Student: The target is small ribosomal subunit protein bS18, or possibly one domain of it: MARVNRKEFTAKLKAEEIDYKRLDVLSRFLTPIGKIEPARRTGASRTQQTRIVRAIKRARYLGLLPYTINDTR

The starting design is an 86-residue minibinder: SRIQRELLGLLNGSAEEVVGALESAIEEFRETVRTDGLRAEKARGAIDSLTELIPKIREEAAKGKFTAKSRSKFIVDALKAVHRAQ

Folding the sequences together gives this model.
Amino acid sequence: MARVNRKEFTAKLKAEEIDYKRLDVLSRFLTPIGKIEPARRTGASRTQQTRIVRAIKRARYLGLLPYTINDTR
Amino acid sequence: SRIQRELLGLLNGSAEEVVGALESAIEEFRETVRTDGLRAEKARGAIDSLTELIPKIREEAAKGKFTAKSRSKFIVDALKAVHRAQ
Repeated sequence: MARVNRKEFTAKLKAEEIDYKRLDVLSRFLTPIGKIEPARRTGASRTQQTRIVRAIKRARYLGLLPYTINDTR
Repeated sequence: SRIQRELLGLLNGSAEEVVGALESAIEEFRETVRTDGLRAEKARGAIDSLTELIPKIREEAAKGKFTAKSRSKFIVDALKAVHRAQ
């Protein structure tokens, strides 16, 4: 259970914390199956969302985050 | 991979939970060294890299410096080592 709601966390997020090595930060912007949450749900600004997507895509490319957690049958 | 999913599940974990996951991964790579000669060299590299992280994690925890940021960076280093061996 989160102690701070998602939009409040996003509002307080510093630009330098949006980094591919901060998996603790980036994971909060992924759904349980690994998709990137839309800005409407997280409250991310346009600038924040761009940085978040870029950092997540970089982490995926480097093998640090999965592209999508498959719902296998 | 299974090791990747386990490590990512510990982004909020204690230092000893992270160490436990590293030790489990090391043991899996040790089995690879024993049973799969083609992968043995890369597995040994992963063992070395993961083994070096354990005392560093414990040192940070003993100093009260095992923060969410530090934990994430250790997990990143572990994931890089695992990725290179796969």

Where on the target does it sit?

Tutor: All structures and binding changes here come from computer predictions, not laboratory measurements. The site combines a largely charged stretch, Lys21 to Asp24, with a nonpolar patch around Leu23 and Leu64. From the binder's fourth helix, Ser72 hydrogen-bonds to the target backbone at Lys21 and Leu23, while Val76 and Leu79 cover the patch. The binder's first helix and following loop contribute Gln4, Leu8 and Leu11.

Student: What does phenylalanine in place of the binder's Leu79 do?

Tutor: It is computed to be favorable, giving a new working design. Leucine touches target Leu64, whereas the broader ring also covers Gly63. The pose shifts too: binder Leu8 moves from target Leu65 to Leu64, and binder Gln4 loses its hydrogen bond, so the ring's contacts may be only part of the reason.

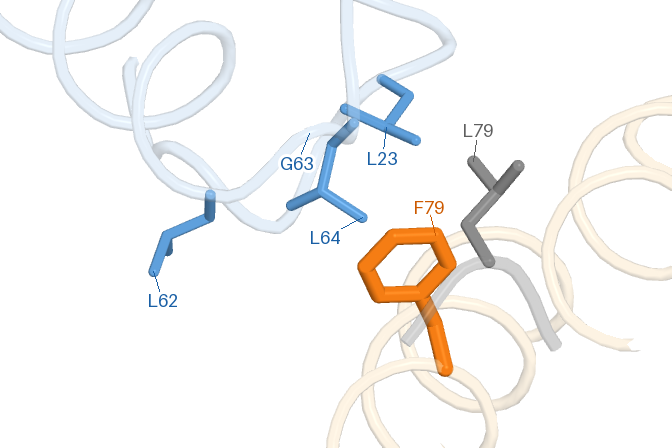
Phenylalanine (orange) in place of Leu79 (gray), with target Leu23, Leu62, Gly63 and Leu64 in blue. The close-ups each come from a single predicted structure, whose polar contacts are dashed; a bond that most other predictions lack is treated as absent in the text.

Student: And arginine in place of His83, further along the fourth helix?

Tutor: Predicted binding is about the same, so histidine stays. It has no lasting target contact, while arginine lies against target Leu62 and hydrogen-bonds to its backbone. Added contacts need not bring a gain.

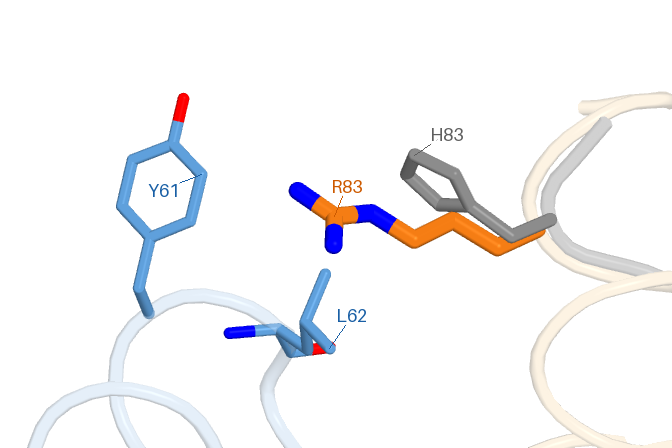
Arginine in place of His83, with target Tyr61 and Leu62.

Student: What about glutamine in place of Glu6, isoleucine in place of Val18, lysine in place of Arg39 and histidine in place of Phe79?

Tutor: This design is expected to be a weaker binder and is dropped. Of these positions only 79 meets the target, still at Gly63 and Leu64. The more polar histidine may suit that patch less, though the other mutations could contribute.

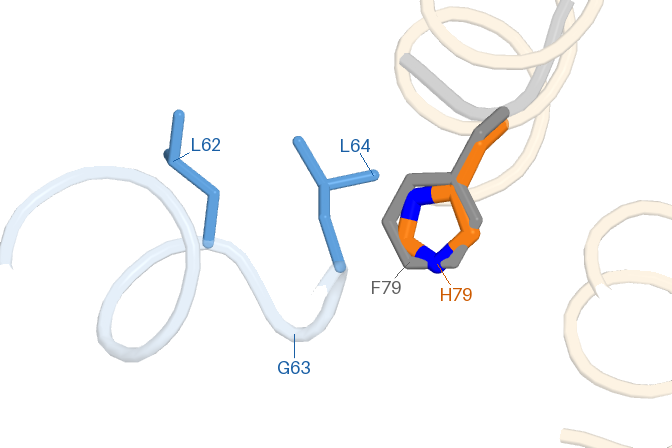
Histidine in place of Phe79, with target Leu62, Gly63 and Leu64.

Student: Leucine in place of Lys80, in the fourth helix?

Tutor: The mutation is computed to be favorable and joins the working design. Lysine hydrogen-bonds to target Tyr20 but sits near the target's positive Lys21. Leucine only grazes Tyr20, so relief of charge repulsion is plausibly part of the gain.

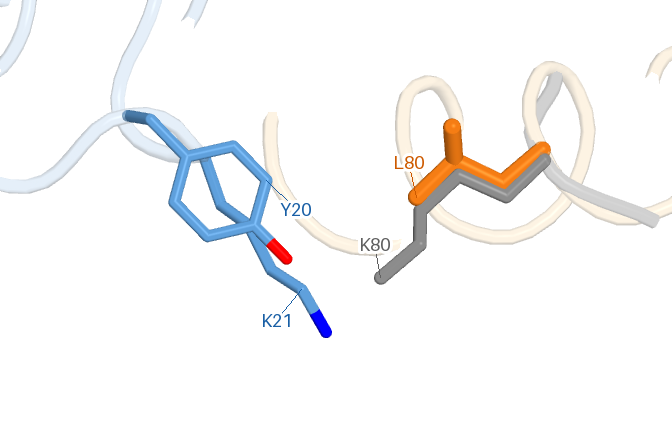
Leucine in place of Lys80, with target Tyr20 and Lys21.

Student: How about tyrosine in place of Leu8, arginine in place of Leu11, and leucine in place of both Ala68 and Val76?

Tutor: That design is expected to be a far weaker binder and is discarded. Binder Leu8, Leu11 and Val76 normally cover target Leu23 and Leu64, with Ala68 against target Asp24. Larger residues may crowd this face, but the variant cannot be placed reliably, and no single mutation can be blamed.

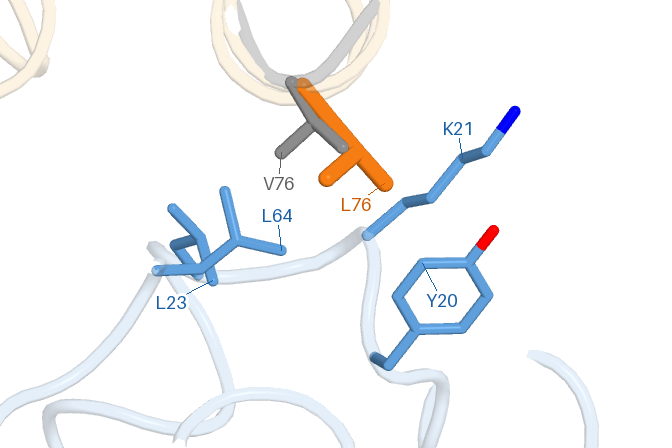
Leucine in place of Val76, laid onto the earlier pose, with target Tyr20, Lys21, Leu23 and Leu64.

Student: Lysine in place of Arg39, by itself?

Tutor: That is computed to be neutral and is not kept. This third-helix position stays positive, and neither residue engages the target.

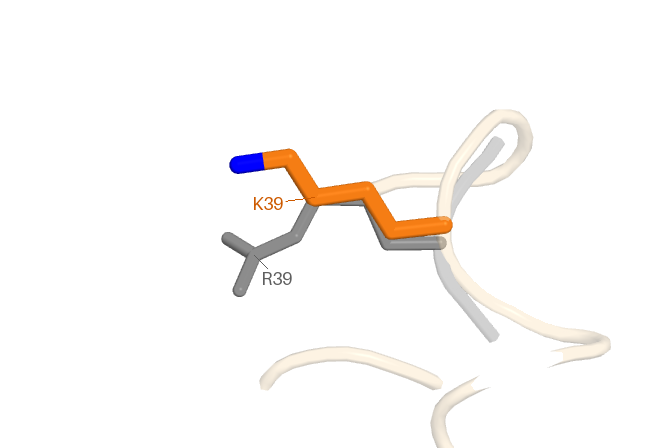
Lysine in place of Arg39, with no target residue nearby.

Student: Asparagine in place of Ala68?

Tutor: Expected binding hardly changes, so alanine remains. Both rest against target Asp24, suggesting room for a modestly larger side chain.

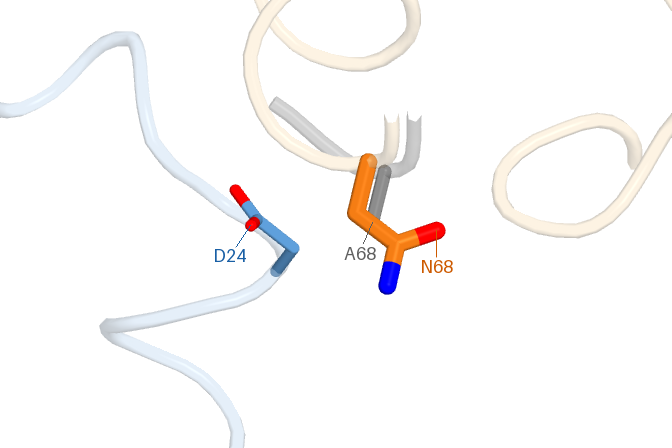
Asparagine in place of Ala68, with target Asp24.

Student: What happens with arginine in place of Leu11, Ala68 and Ser72, plus glutamate in place of Lys69?

Tutor: The set is computed to be strongly unfavorable and is rejected. Glutamate might complement target Arg22 better than lysine does, but the long arginines probably fit poorly, including where serine bonds to the target backbone. Without a dependable pose, that remains a guess.

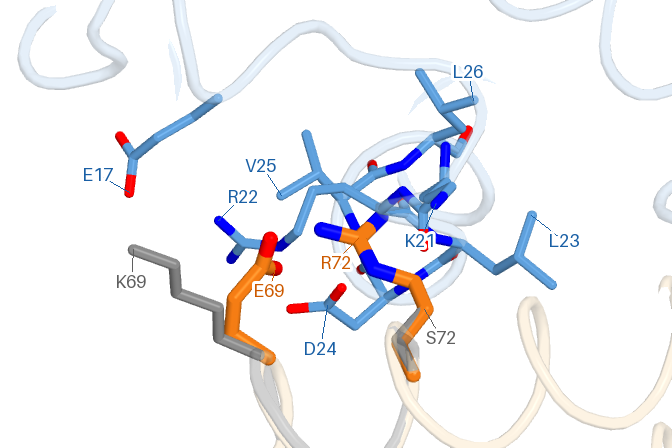
Arginine in place of Ser72 and glutamate in place of Lys69, laid onto the earlier pose, with target residues including Lys21 to Asp24.

Student: Lysine in place of Glu59?

Tutor: It is computed to make little difference and is left out. The charge reverses, but neither residue reaches the target from the third helix.

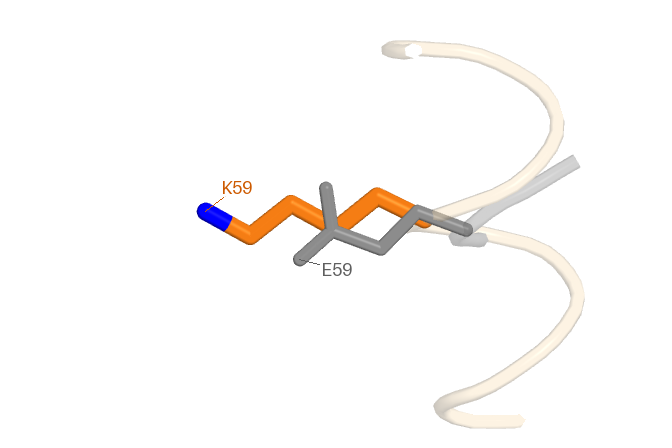
Lysine in place of Glu59, with no target residue in range.

Student: Phenylalanine in place of Leu8?

Tutor: A much weaker binder is expected, so leucine stays. It nestles against target Leu64, where a rigid ring may not fit; the variant's placement is uncertain.

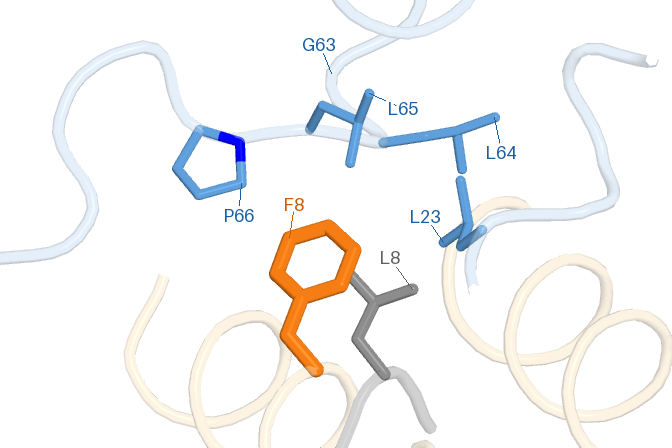
Phenylalanine in place of Leu8, with target Leu23 and Gly63 to Pro66.

Student: And tyrosine in place of Ala68?

Tutor: This is computed to be highly unfavorable and is dropped. No trustworthy pose emerges. Since alanine and asparagine both fit beside target Asp24, the ring probably exceeds the available space.

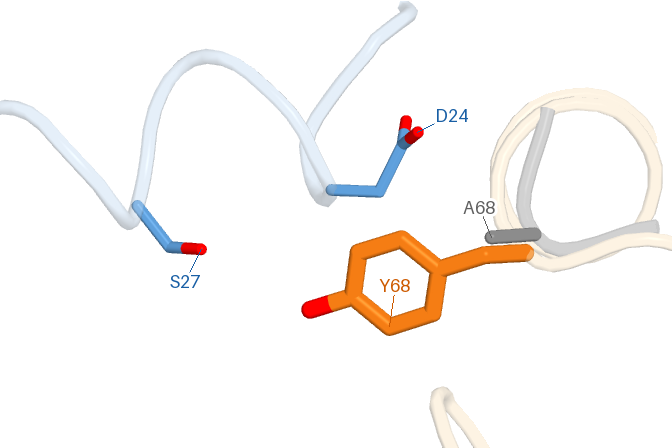
Tyrosine in place of Ala68, laid onto the earlier pose, with target Asp24 and Ser27.

Student: Glycine in place of Ala78?

Tutor: Predicted binding holds level, and the working design is unchanged. Although in the fourth helix, this position makes no steady target contact with either residue.

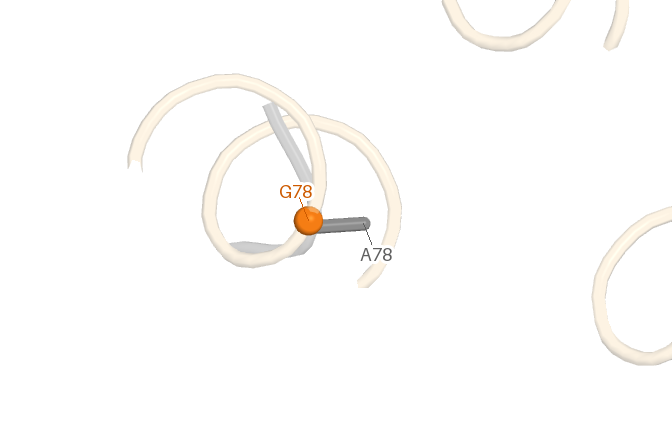
Glycine in place of Ala78, with no target residue close by.

Student: What does alanine in place of Leu80 do?

Tutor: It is computed to be unfavorable, so leucine is retained. The light touch on target Tyr20 disappears. Alanine is uncharged too, which suggests that leucine's nonpolar bulk matters beyond removing lysine's charge.

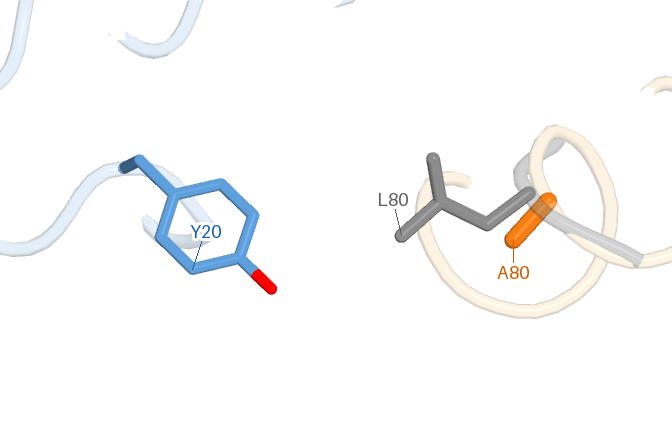
Alanine in place of Leu80, with target Tyr20.

Student: Lysine in place of Ala68, glutamate in place of Ser72, and aspartate in place of both Lys73 and Val76?

Tutor: This design is expected to be a far weaker binder and is set aside. It has no reliable pose. In the old arrangement, Asp76 would bury a charge against target Leu23 and Leu64, and Glu72 could disrupt serine's backbone bonds, but the effects cannot be separated.

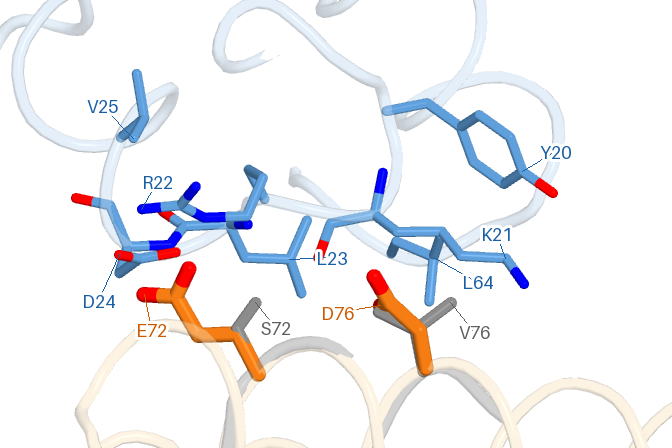
Aspartate in place of Val76 and glutamate in place of Ser72, laid onto the earlier pose, with target Tyr20 to Val25 and Leu64.

Student: What about tyrosine in place of Phe29 and Phe79, phenylalanine in place of Leu50, and threonine in place of Ser70?

Tutor: Together they are computed to be unfavorable and are not adopted. Tyr79 keeps the ring's contacts and adds hydrogen bonds to the target backbone at Leu62 and Gly63, so contacts do not explain the loss. The other mutations, off the interface, might disturb the binder's fold.

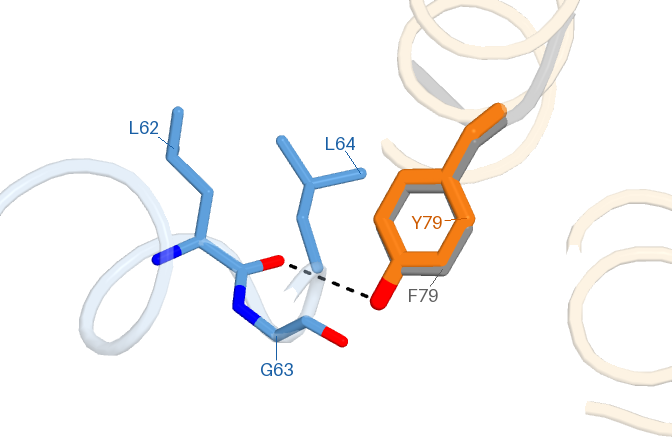
Tyrosine in place of Phe79, with target Leu62, Gly63 and Leu64.

Student: Glutamine in place of Ser72, alone?

Tutor: It is computed to be very unfavorable, and serine stays. The short hydroxyl side chain bonds to the target backbone at Lys21 and Leu23. Glutamine can also hydrogen-bond but is probably too long, and the binder finds no convincing position.

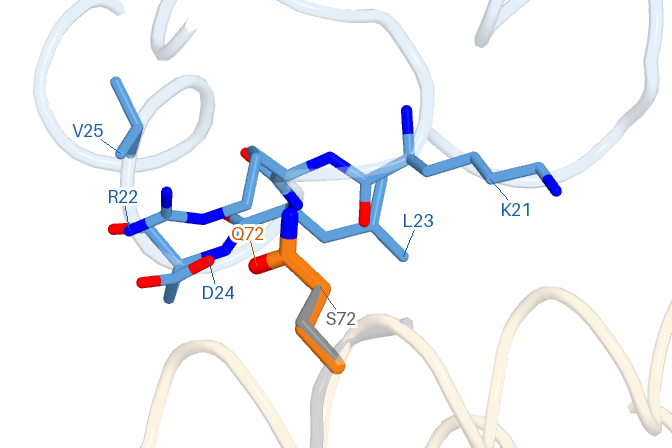
Glutamine in place of Ser72, laid onto the earlier pose, with target Lys21 to Val25.

Student: Asparagine in place of Arg2, isoleucine in place of Val19, lysine in place of Glu52 and arginine in place of His83?

Tutor: This is expected to be a stronger binder and becomes the working design. Only Arg83 gains target contacts, leaning on Leu62 and bonding to its backbone. Yet it was neutral alone, before Leu80 was present, so the gain may depend on that neighbor or on the accompanying mutations.

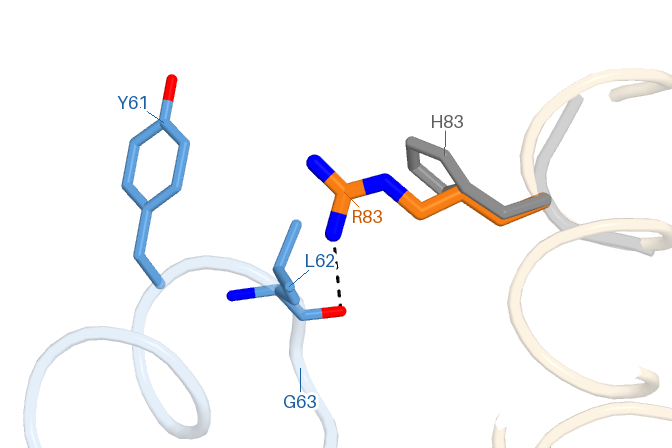
Arginine in place of His83, with target Tyr61, Leu62 and Gly63.

Student: On this working design, what does phenylalanine in place of Leu8 do?

Tutor: It is again computed to be strongly unfavorable and is rejected. The ring reaches target Leu23 as well as Leu64, but binder Leu80 loses the contact it now has with target Leu62. Extra bulk may unsettle the fourth helix's fit.

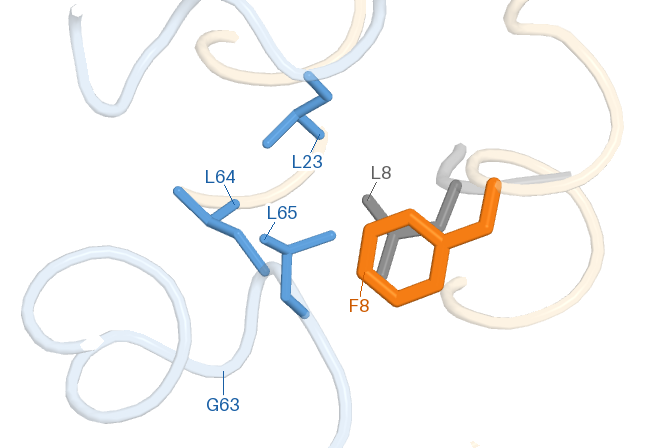
Phenylalanine in place of Leu8, with target Leu23, Gly63, Leu64 and Leu65.

Student: Glutamine in place of Lys73?

Tutor: The mutation is computed to be neutral and is not carried forward. Both residues lie along target Arg22, so the charge seems unimportant.

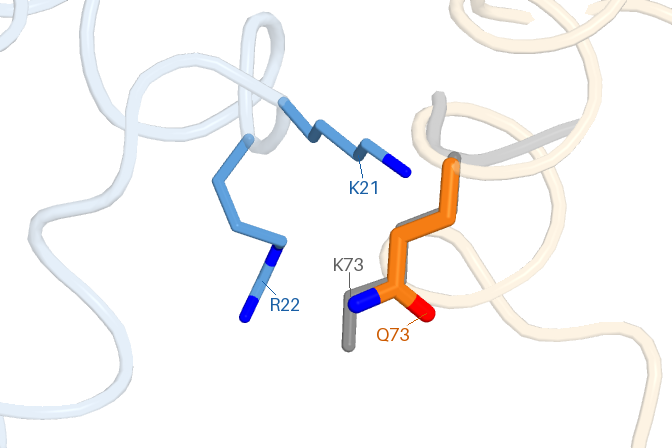
Glutamine in place of Lys73, with target Lys21 and Arg22.

Student: Which design is best overall?

Tutor: The one carrying Asn2, Ile19, Lys52, Phe79, Leu80 and Arg83. It has a confidently predicted interface and is expected to be a far stronger binder than the start: SNIQRELLGLLNGSAEEVIGALESAIEEFRETVRTDGLRAEKARGAIDSLTKLIPKIREEAAKGKFTAKSRSKFIVDAFLAVRRAQ

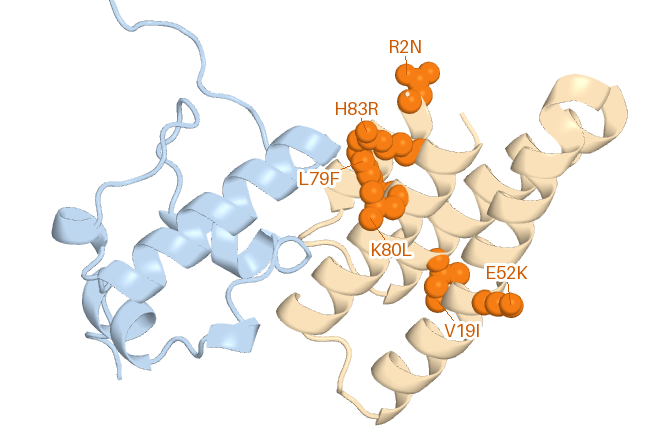
The final complex, with the target pale blue, the binder pale orange and the changed side chains as orange spheres.

Student: So what does this target want from a binder?

Tutor: The predictions favor closely fitted nonpolar cover for target Leu23 and Leu62 to Leu64: leucines at binder positions 8, 11 and 80, valine at 76 and phenylalanine at 79. They favor a small serine at 72 bonding to the target backbone, and a compact residue at 68. In the best model, binder Arg83 also bonds to the backbone of target Leu62, and binder Asp77 forms a salt bridge with target Lys21, though neither has a separately shown benefit.

The predictions argue against aromatic rings at 8 or 68, longer side chains at 72, and lysine or alanine at 80. Charges on the nonpolar patch look unwise too, though that evidence comes only from combined mutations.